# A nanobody against a YlbF family regulator

The target is a YlbF family regulator from Eubacteriales, possibly one domain of the full protein. Its site is mostly helical, with a tyrosine-rich patch beside a helix bearing several arginines.

Target: MAYFAGDDMDELLQECKKLNSMLLESKEYKKFVSARKNLRRNEDLERKLRDLYARNREIQEYSNNAYEETERLYAENDELLHNSIVNEYIRAESALCRLLRNMLDITADGIRFDYLDEGK

Starting nanobody: QVQLVETGGGLVQAGGSLRLSCATSGFDFSDYIGGWYRQAPGKERELVASISSIGRTKYADSVKGRFTISRDNAKNTISLEMNSLKPDDTAVYYCNIRQEGPLGLSNWGQGTQVTVSS

This is the structural model for those sequences.
Amino acid sequence: MAYFAGDDMDELLQECKKLNSMLLESKEYKKFVSARKNLRRNEDLERKLRDLYARNREIQEYSNNAYEETERLYAENDELLHNSIVNEYIRAESALCRLLRNMLDITADGIRFDYLDEGK
Amino acid sequence: QVQLVETGGGLVQAGGSLRLSCATSGFDFSDYIGGWYRQAPGKERELVASISSIGRTKYADSVKGRFTISRDNAKNTISLEMNSLKPDDTAVYYCNIRQEGPLGLSNWGQGTQVTVSS
């Protein structure tokens, strides 16, 4: 490791840029880009899926009964959700989201913001 | 076909312990968030505990320190160890498997009754 006369923050941020480059080369990101491209080529499926996502977001933000409303939404869209192009997009998106979530969790592991609860 | 089956519920005295288990089949379990929810009569279903694909856990404040969620990807199971049970823990407990992402597709078990007597 090279000696720094400067700020450790600059070195940390450079490692973050390397991490970003690795993410952009990951199989998860590449599969997501490919799946998005395939979905975009089918305007009818893209429109239907956009509508499903919007309705789900509305349920999660505003519904007093989100569990039942979400179950009904999925049942009403069962055929769409099992379409191979749509399923591939959702699975690829999920895998990328999982990768990002795990990276954030690992990065923040061991950092304590709850010092008022001493010993935790 | 995706299936989730809960076991381990029952009647227990306050201060007692139970272990719930959820057997999953019909999908690749390793990529999902596992969870336990509960619903008491007249109340909305609430999250009790969740466990990510890499084992990171979250707990409702009301059960923190008393309940432990775990997963076994080789056996496709999610477990909930419940200690120091209170009457307020009485509910139907549901196993849940959820995808990461904006849509958050979920699958639910049938539920298992947990009753804690005082």

All structures here are computed, and each outcome comes from comparing predicted interfaces rather than from measurement. Residues are numbered sequentially along each chain, not by an antibody scheme. Edits are always in the binder, and each mutant is compared with the parent, the best design so far.

## 1. I54P and E100S

In CDR2, I54 rests on target N102 and I106. In CDR3, E100 lies against target C97, R98 and R101, its backbone bonded to S94. The mutant is far inferior by the score and has no reliable pose. Both edits plausibly remove packing surface, but their effects cannot be separated.

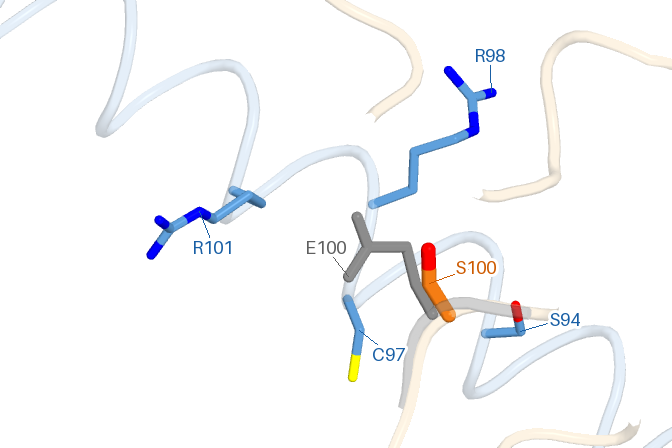
E100S beside target S94, C97, R98 and R101, with the old side chain gray, the new orange and the target blue. Here and below, any dashes link polar atoms that lie close in one sampled model; some don't hold up in repeat predictions, and the text doesn't count them.

## 2. I54F, P102Q, L103E and L105K

Besides I54, these edits replace three CDR3 residues that together cover target L52, Y53, N56, Y74 and E93. Predicted affinity falls sharply, and the placement becomes uncertain. Polar side chains may sit poorly on this largely hydrophobic patch, though no single edit can be blamed.

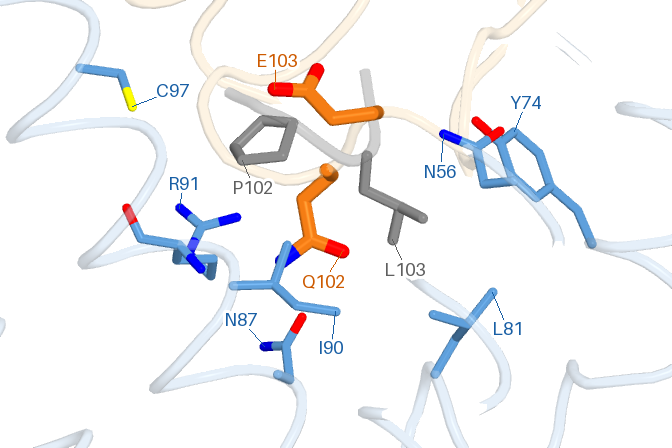
L103E and P102Q overlaid on the parent's pose, near target N56, Y74 and I90.

## 3. I54L

The isoleucine against target N102 and I106 becomes its isomer. Predicted binding is essentially unchanged, and the parent stays. Leucine touches the same pair, suggesting that either aliphatic shape fits.

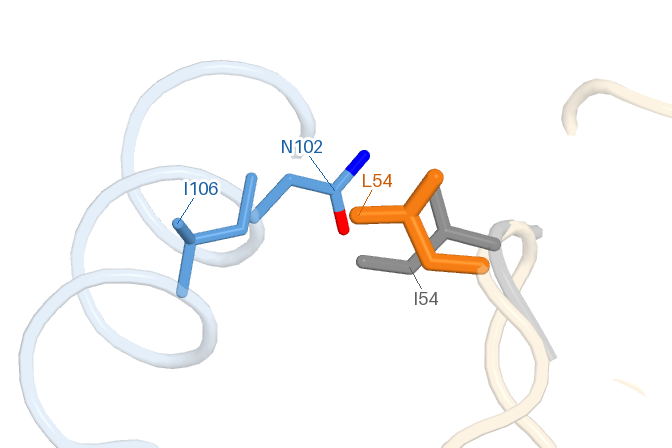
I54L beside target N102 and I106.

## 4. G104F

G104 in CDR3 hydrogen-bonds through its backbone to target Y74. The edit is predicted to impair binding, and no dependable pose emerges. A ring may crowd the loop or restrict a conformation that glycine allows.

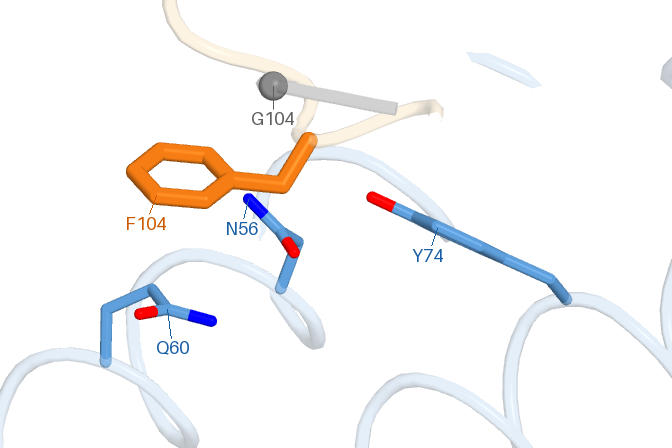
G104F near target N56, Q60 and Y74.

## 5. Q99M

Q99 in CDR3 only grazes target I90 and S94. Predicted affinity rises, and this mutant becomes the parent. Methionine packs against target I90, R91 and S94, probably because a flexible nonpolar chain suits that surface better than an amide. Binder R56 also gains a salt bridge to target D109.

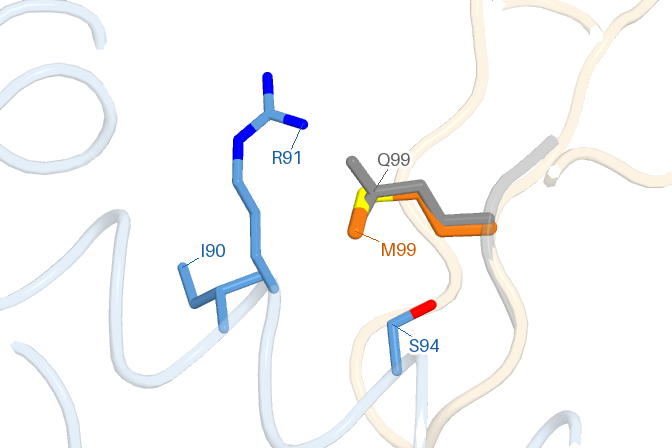
Q99M beside target I90, R91 and S94.

## 6. M99Y and G104L

M99 covers target I90, R91 and S94, while the G104 backbone bonds to target Y74. This pair is predicted to impair binding severely and yields no trustworthy pose. Bulk at 104 is again suspect, so tyrosine at 99 cannot be judged alone.

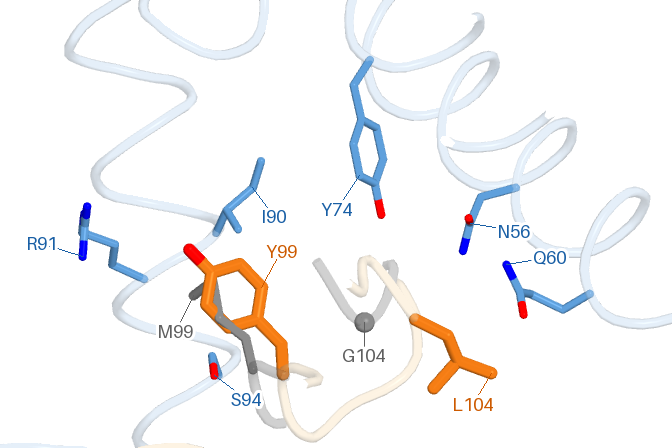
M99Y and G104L near target Y74, I90, R91 and S94.

## 7. S53E

Binder S53, in CDR2, hydrogen-bonds to target N102. The mutant is level with the parent by the score and is not kept. Glutamate preserves that bond and adds packing and a salt bridge with target R98. Binder E100 loses contact with target R101, however, which may offset the gain.

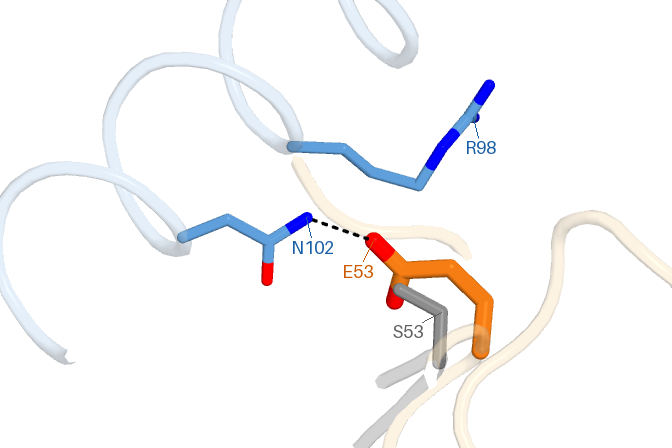
S53E beside target R98 and N102.

## 8. L103K and S106H

In CDR3, L103 packs against target L52, Y53, N56 and I90, with backbone bonds to N56 and Y74. S106 merely brushes target Y74. The mutant is superior by the score, and both edits carry forward.

The pose shifts. K103 lies on target Y53 and forms a salt bridge with E93, while H106 meets target Q60 and bonds through its backbone to Y74. Framework R45 now bonds to the backbone of target Q60 and S63, and binder G104 replaces P102 in bonding to target N56. The gain may belong to this whole rearrangement.

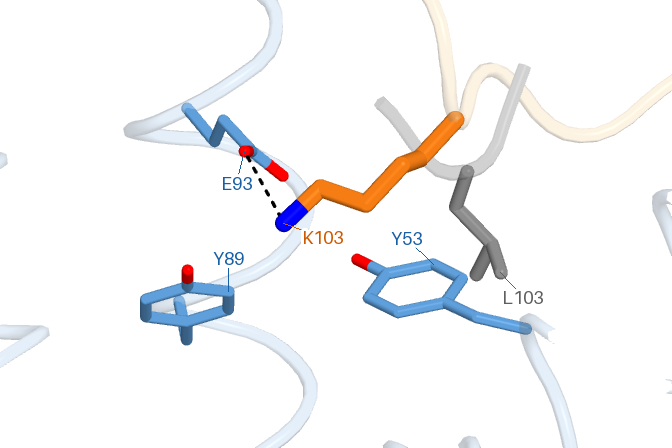
L103K near target Y53, Y89 and E93, with the old binder overlaid on the new pose.

## 9. L105Y

L105 nestles among target Y53, N56 and Y74. Predicted affinity drops steeply, with no settled pose. A space that holds leucine is probably too tight for a rigid phenol ring.

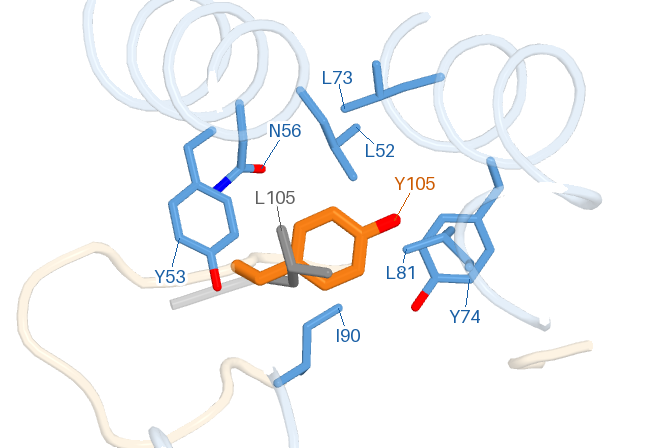
L105Y among target Y53, N56, Y74 and their neighbours.

## 10. P102L and L105I

P102 now scarcely reaches target C97, whereas L105 touches target Y53, N56 and Y74. By the score the mutant is much inferior, and its placement is unreliable. Losing proline may loosen the loop, or isoleucine's branch near the backbone may fit badly.

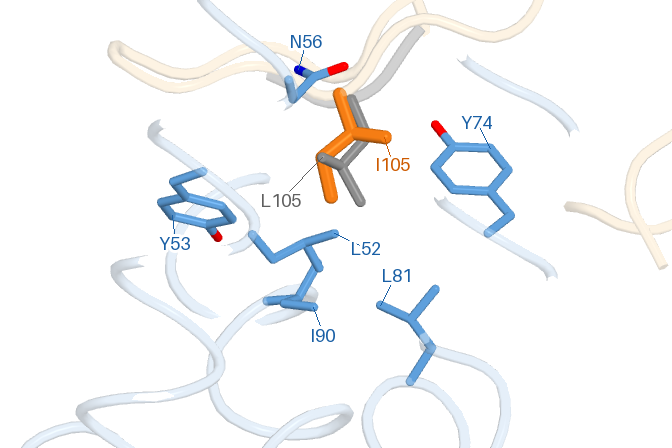
L105I among target Y53, N56, Y74 and their neighbours.

## 11. R56S

R56 in CDR2 leans on target D105 and pairs with D109. Predicted affinity holds steady, so the parent remains. Serine hydrogen-bonds to target D105 instead, suggesting that the salt bridge is dispensable.

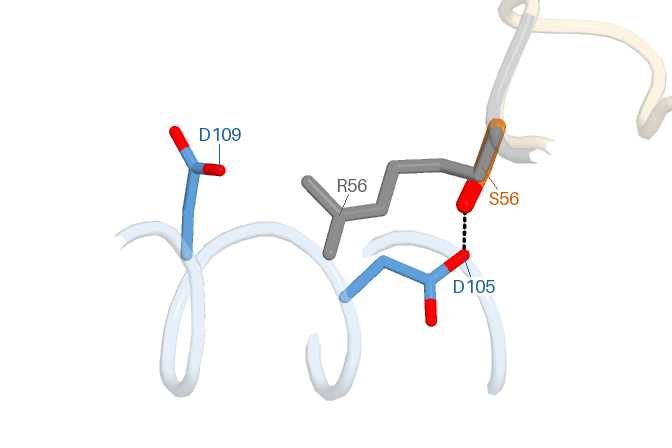
R56S beside target D105 and D109.

## 12. E100Y

E100 lies across target C97, R98 and R101, with a backbone bond to S94. The edit is predicted to improve binding and is retained. Tyrosine has the same partners, so contacts alone do not explain the gain. Its broad ring may cover the cysteine and arginines more effectively.

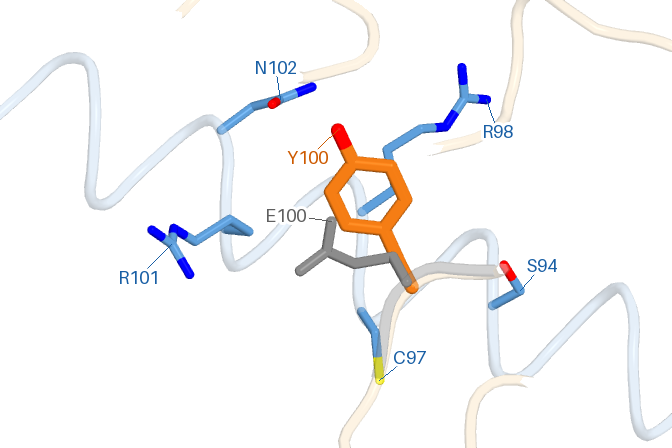
E100Y beside target S94, C97, R98, R101 and N102.

## 13. D31E, S52T, S53E and R56S

D31 in CDR1 forms a salt bridge with target R98. In CDR2, S52 has no steady partner, S53 skims target R98 and N102, and R56 pairs with target D105 and D109. Predicted affinity rises, and all four edits enter the parent.

E31 now pairs with target R91, E53 takes over target R98, T52 packs against target R101, and S56 bonds to target D105. The backbone of binder S30 also bonds to target R98, although binder R98 comes close to the like-charged target R101. S53E and R56S were each neutral in earlier parents, so the benefit may come from the other edits or from the combination, which engages more of the arginines.

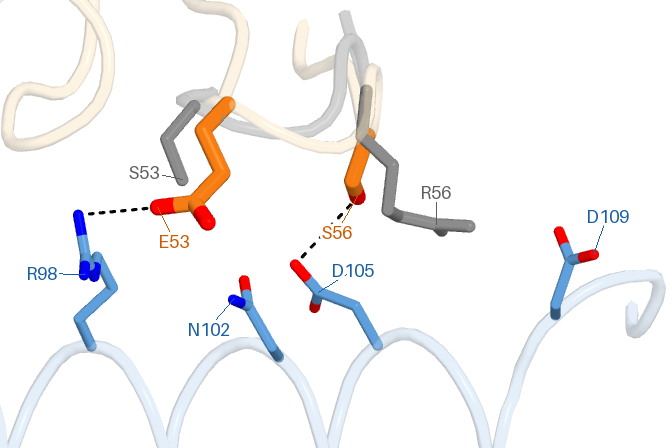
R56S and S53E near target R98, N102, D105 and D109.

## 14. I54G, Y100E, P102Y and G104N

I54 contacts target N102 and I106, and Y100 covers target C97, R98 and R101. P102 has no steady partner, and the G104 backbone bonds to target N56. Together the edits are predicted to impair binding greatly.

G54 loses its contacts, Y102 hardly touches the target, and N104 keeps the backbone bond. Binder E100 and E53 both pair with target R101, but E53 gives up target R98. The new salt bridges apparently cannot make up for the lost packing.

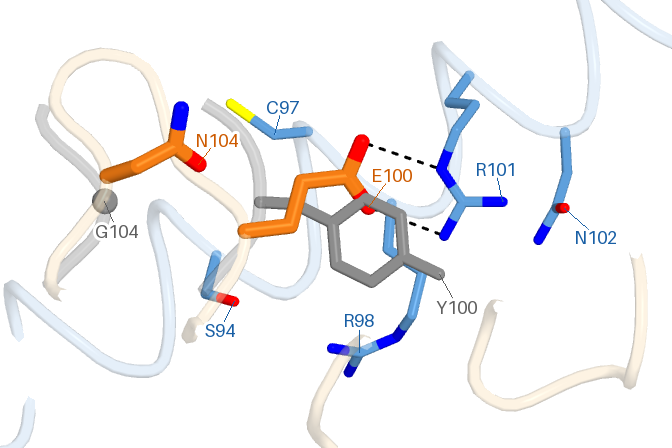
Y100E and G104N, with target S94, C97, R98, R101 and N102.

## 15. E53S and K103L

Binder E53 pairs with target R98, while K103 rests on target Y53 and pairs with E93. Restoring the starting residues gives a mutant that is inferior by the score.

The pose moves: S53 bonds to target N102, and L103 returns to target L52, Y53 and N56. Both salt bridges disappear, as do the bonds from binder R45 to the target backbone, which together may explain the decline.

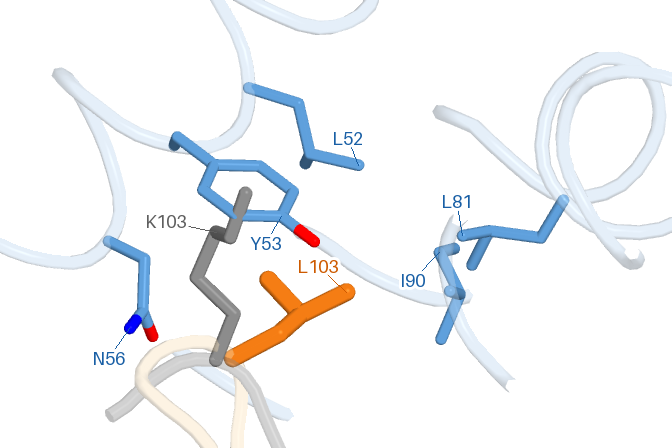
K103L near target L52, Y53, N56 and I90, with the old binder overlaid on the new pose.

## 16. I54R, G101L, H106T and N107Q

I54 sits on target N102 and I106, and H106 contacts target Q60 and Y74. G101 barely reaches target C97, and N107 only skims target E71 and Y74. Predicted affinity falls a long way.

L101 gains packing on target Y53, E93 and S94, Q107 meets target Y74, and T106 keeps histidine's partners. Yet R54 makes little contact, binder S56 leaves target D105, and K103 leaves target Y53. The added contacts may come at the expense of better ones.

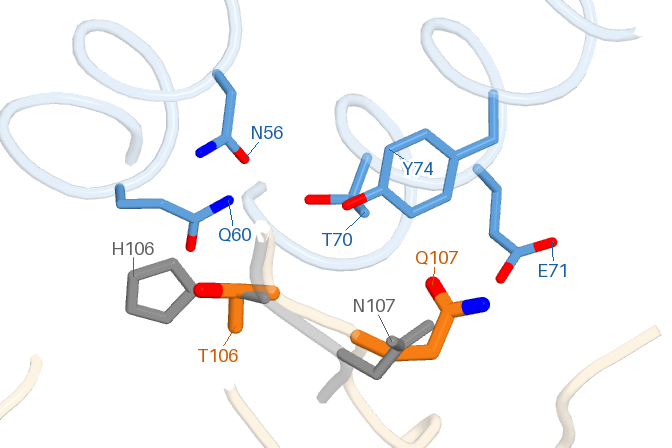
H106T and N107Q near target Q60, E71 and Y74.

## 17. M99L

In this parent, M99 packs against target I90 and S94. Predicted binding is about the same, and methionine stays. Leucine retains only the S94 contact, so nonpolar character may matter more than reaching target I90.

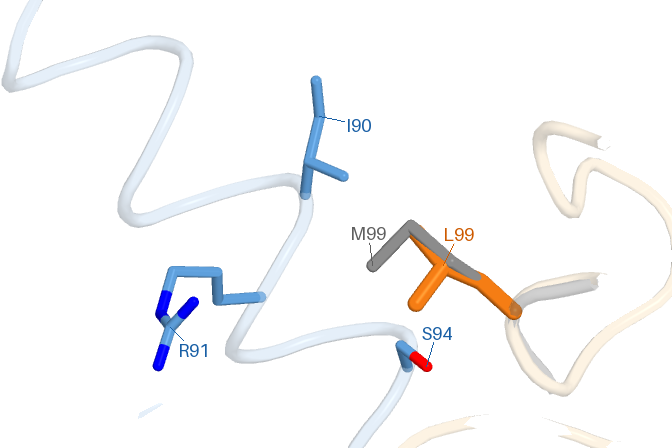
M99L beside target I90, R91 and S94.

## The resulting design

The best design is mutant 13, which carries D31E, S52T, S53E, R56S, Q99M, E100Y, L103K and S106H. It is far superior to the start by the score, and its interface is predicted with confidence.

Final nanobody: QVQLVETGGGLVQAGGSLRLSCATSGFDFSEYIGGWYRQAPGKERELVASITEIGSTKYADSVKGRFTISRDNAKNTISLEMNSLKPDDTAVYYCNIRMYGPKGLHNWGQGTQVTVSS

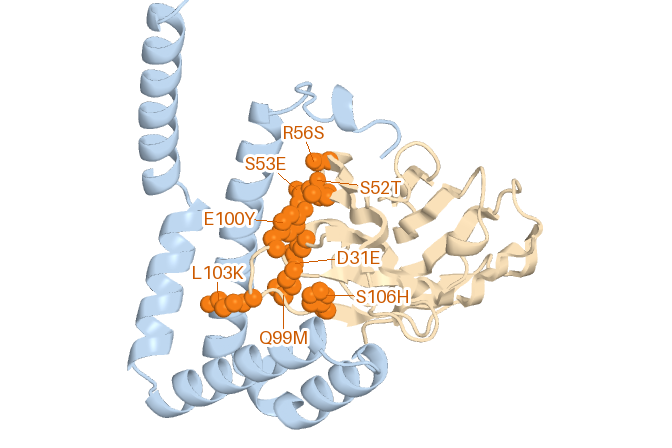
The final complex, with the target pale blue, the binder pale orange and side chains that differ from the start as orange spheres.

## What this target wants

The predictions favor a CDR3 that spans the tyrosine patch and the arginine-bearing helix. Binder position 99 suits methionine or leucine near target S94, and 100 suits tyrosine over target C97, R98 and R101. Leucine at 105 fits among target Y53, N56 and Y74, with glycine preferred at 104. K103 and H106, introduced together, reach target E93 and Q60, while framework R45, W108 and Q110 engage the target from Q60 to Y67.

In CDR1 and CDR2, the favored combination places glutamates at 31 and 53 opposite target R91 and R98, with threonine at 52. Position 54 accepts isoleucine or leucine against target N102 and I106, and 56 takes serine or arginine beside target D105.

The clearest things to avoid are aromatic rings at binder 104 and 105. Replacing P102, or putting proline, phenylalanine, glycine or arginine at 54, also accompanies large predicted losses, though only alongside other edits. An added salt bridge alone does not assure a predicted gain.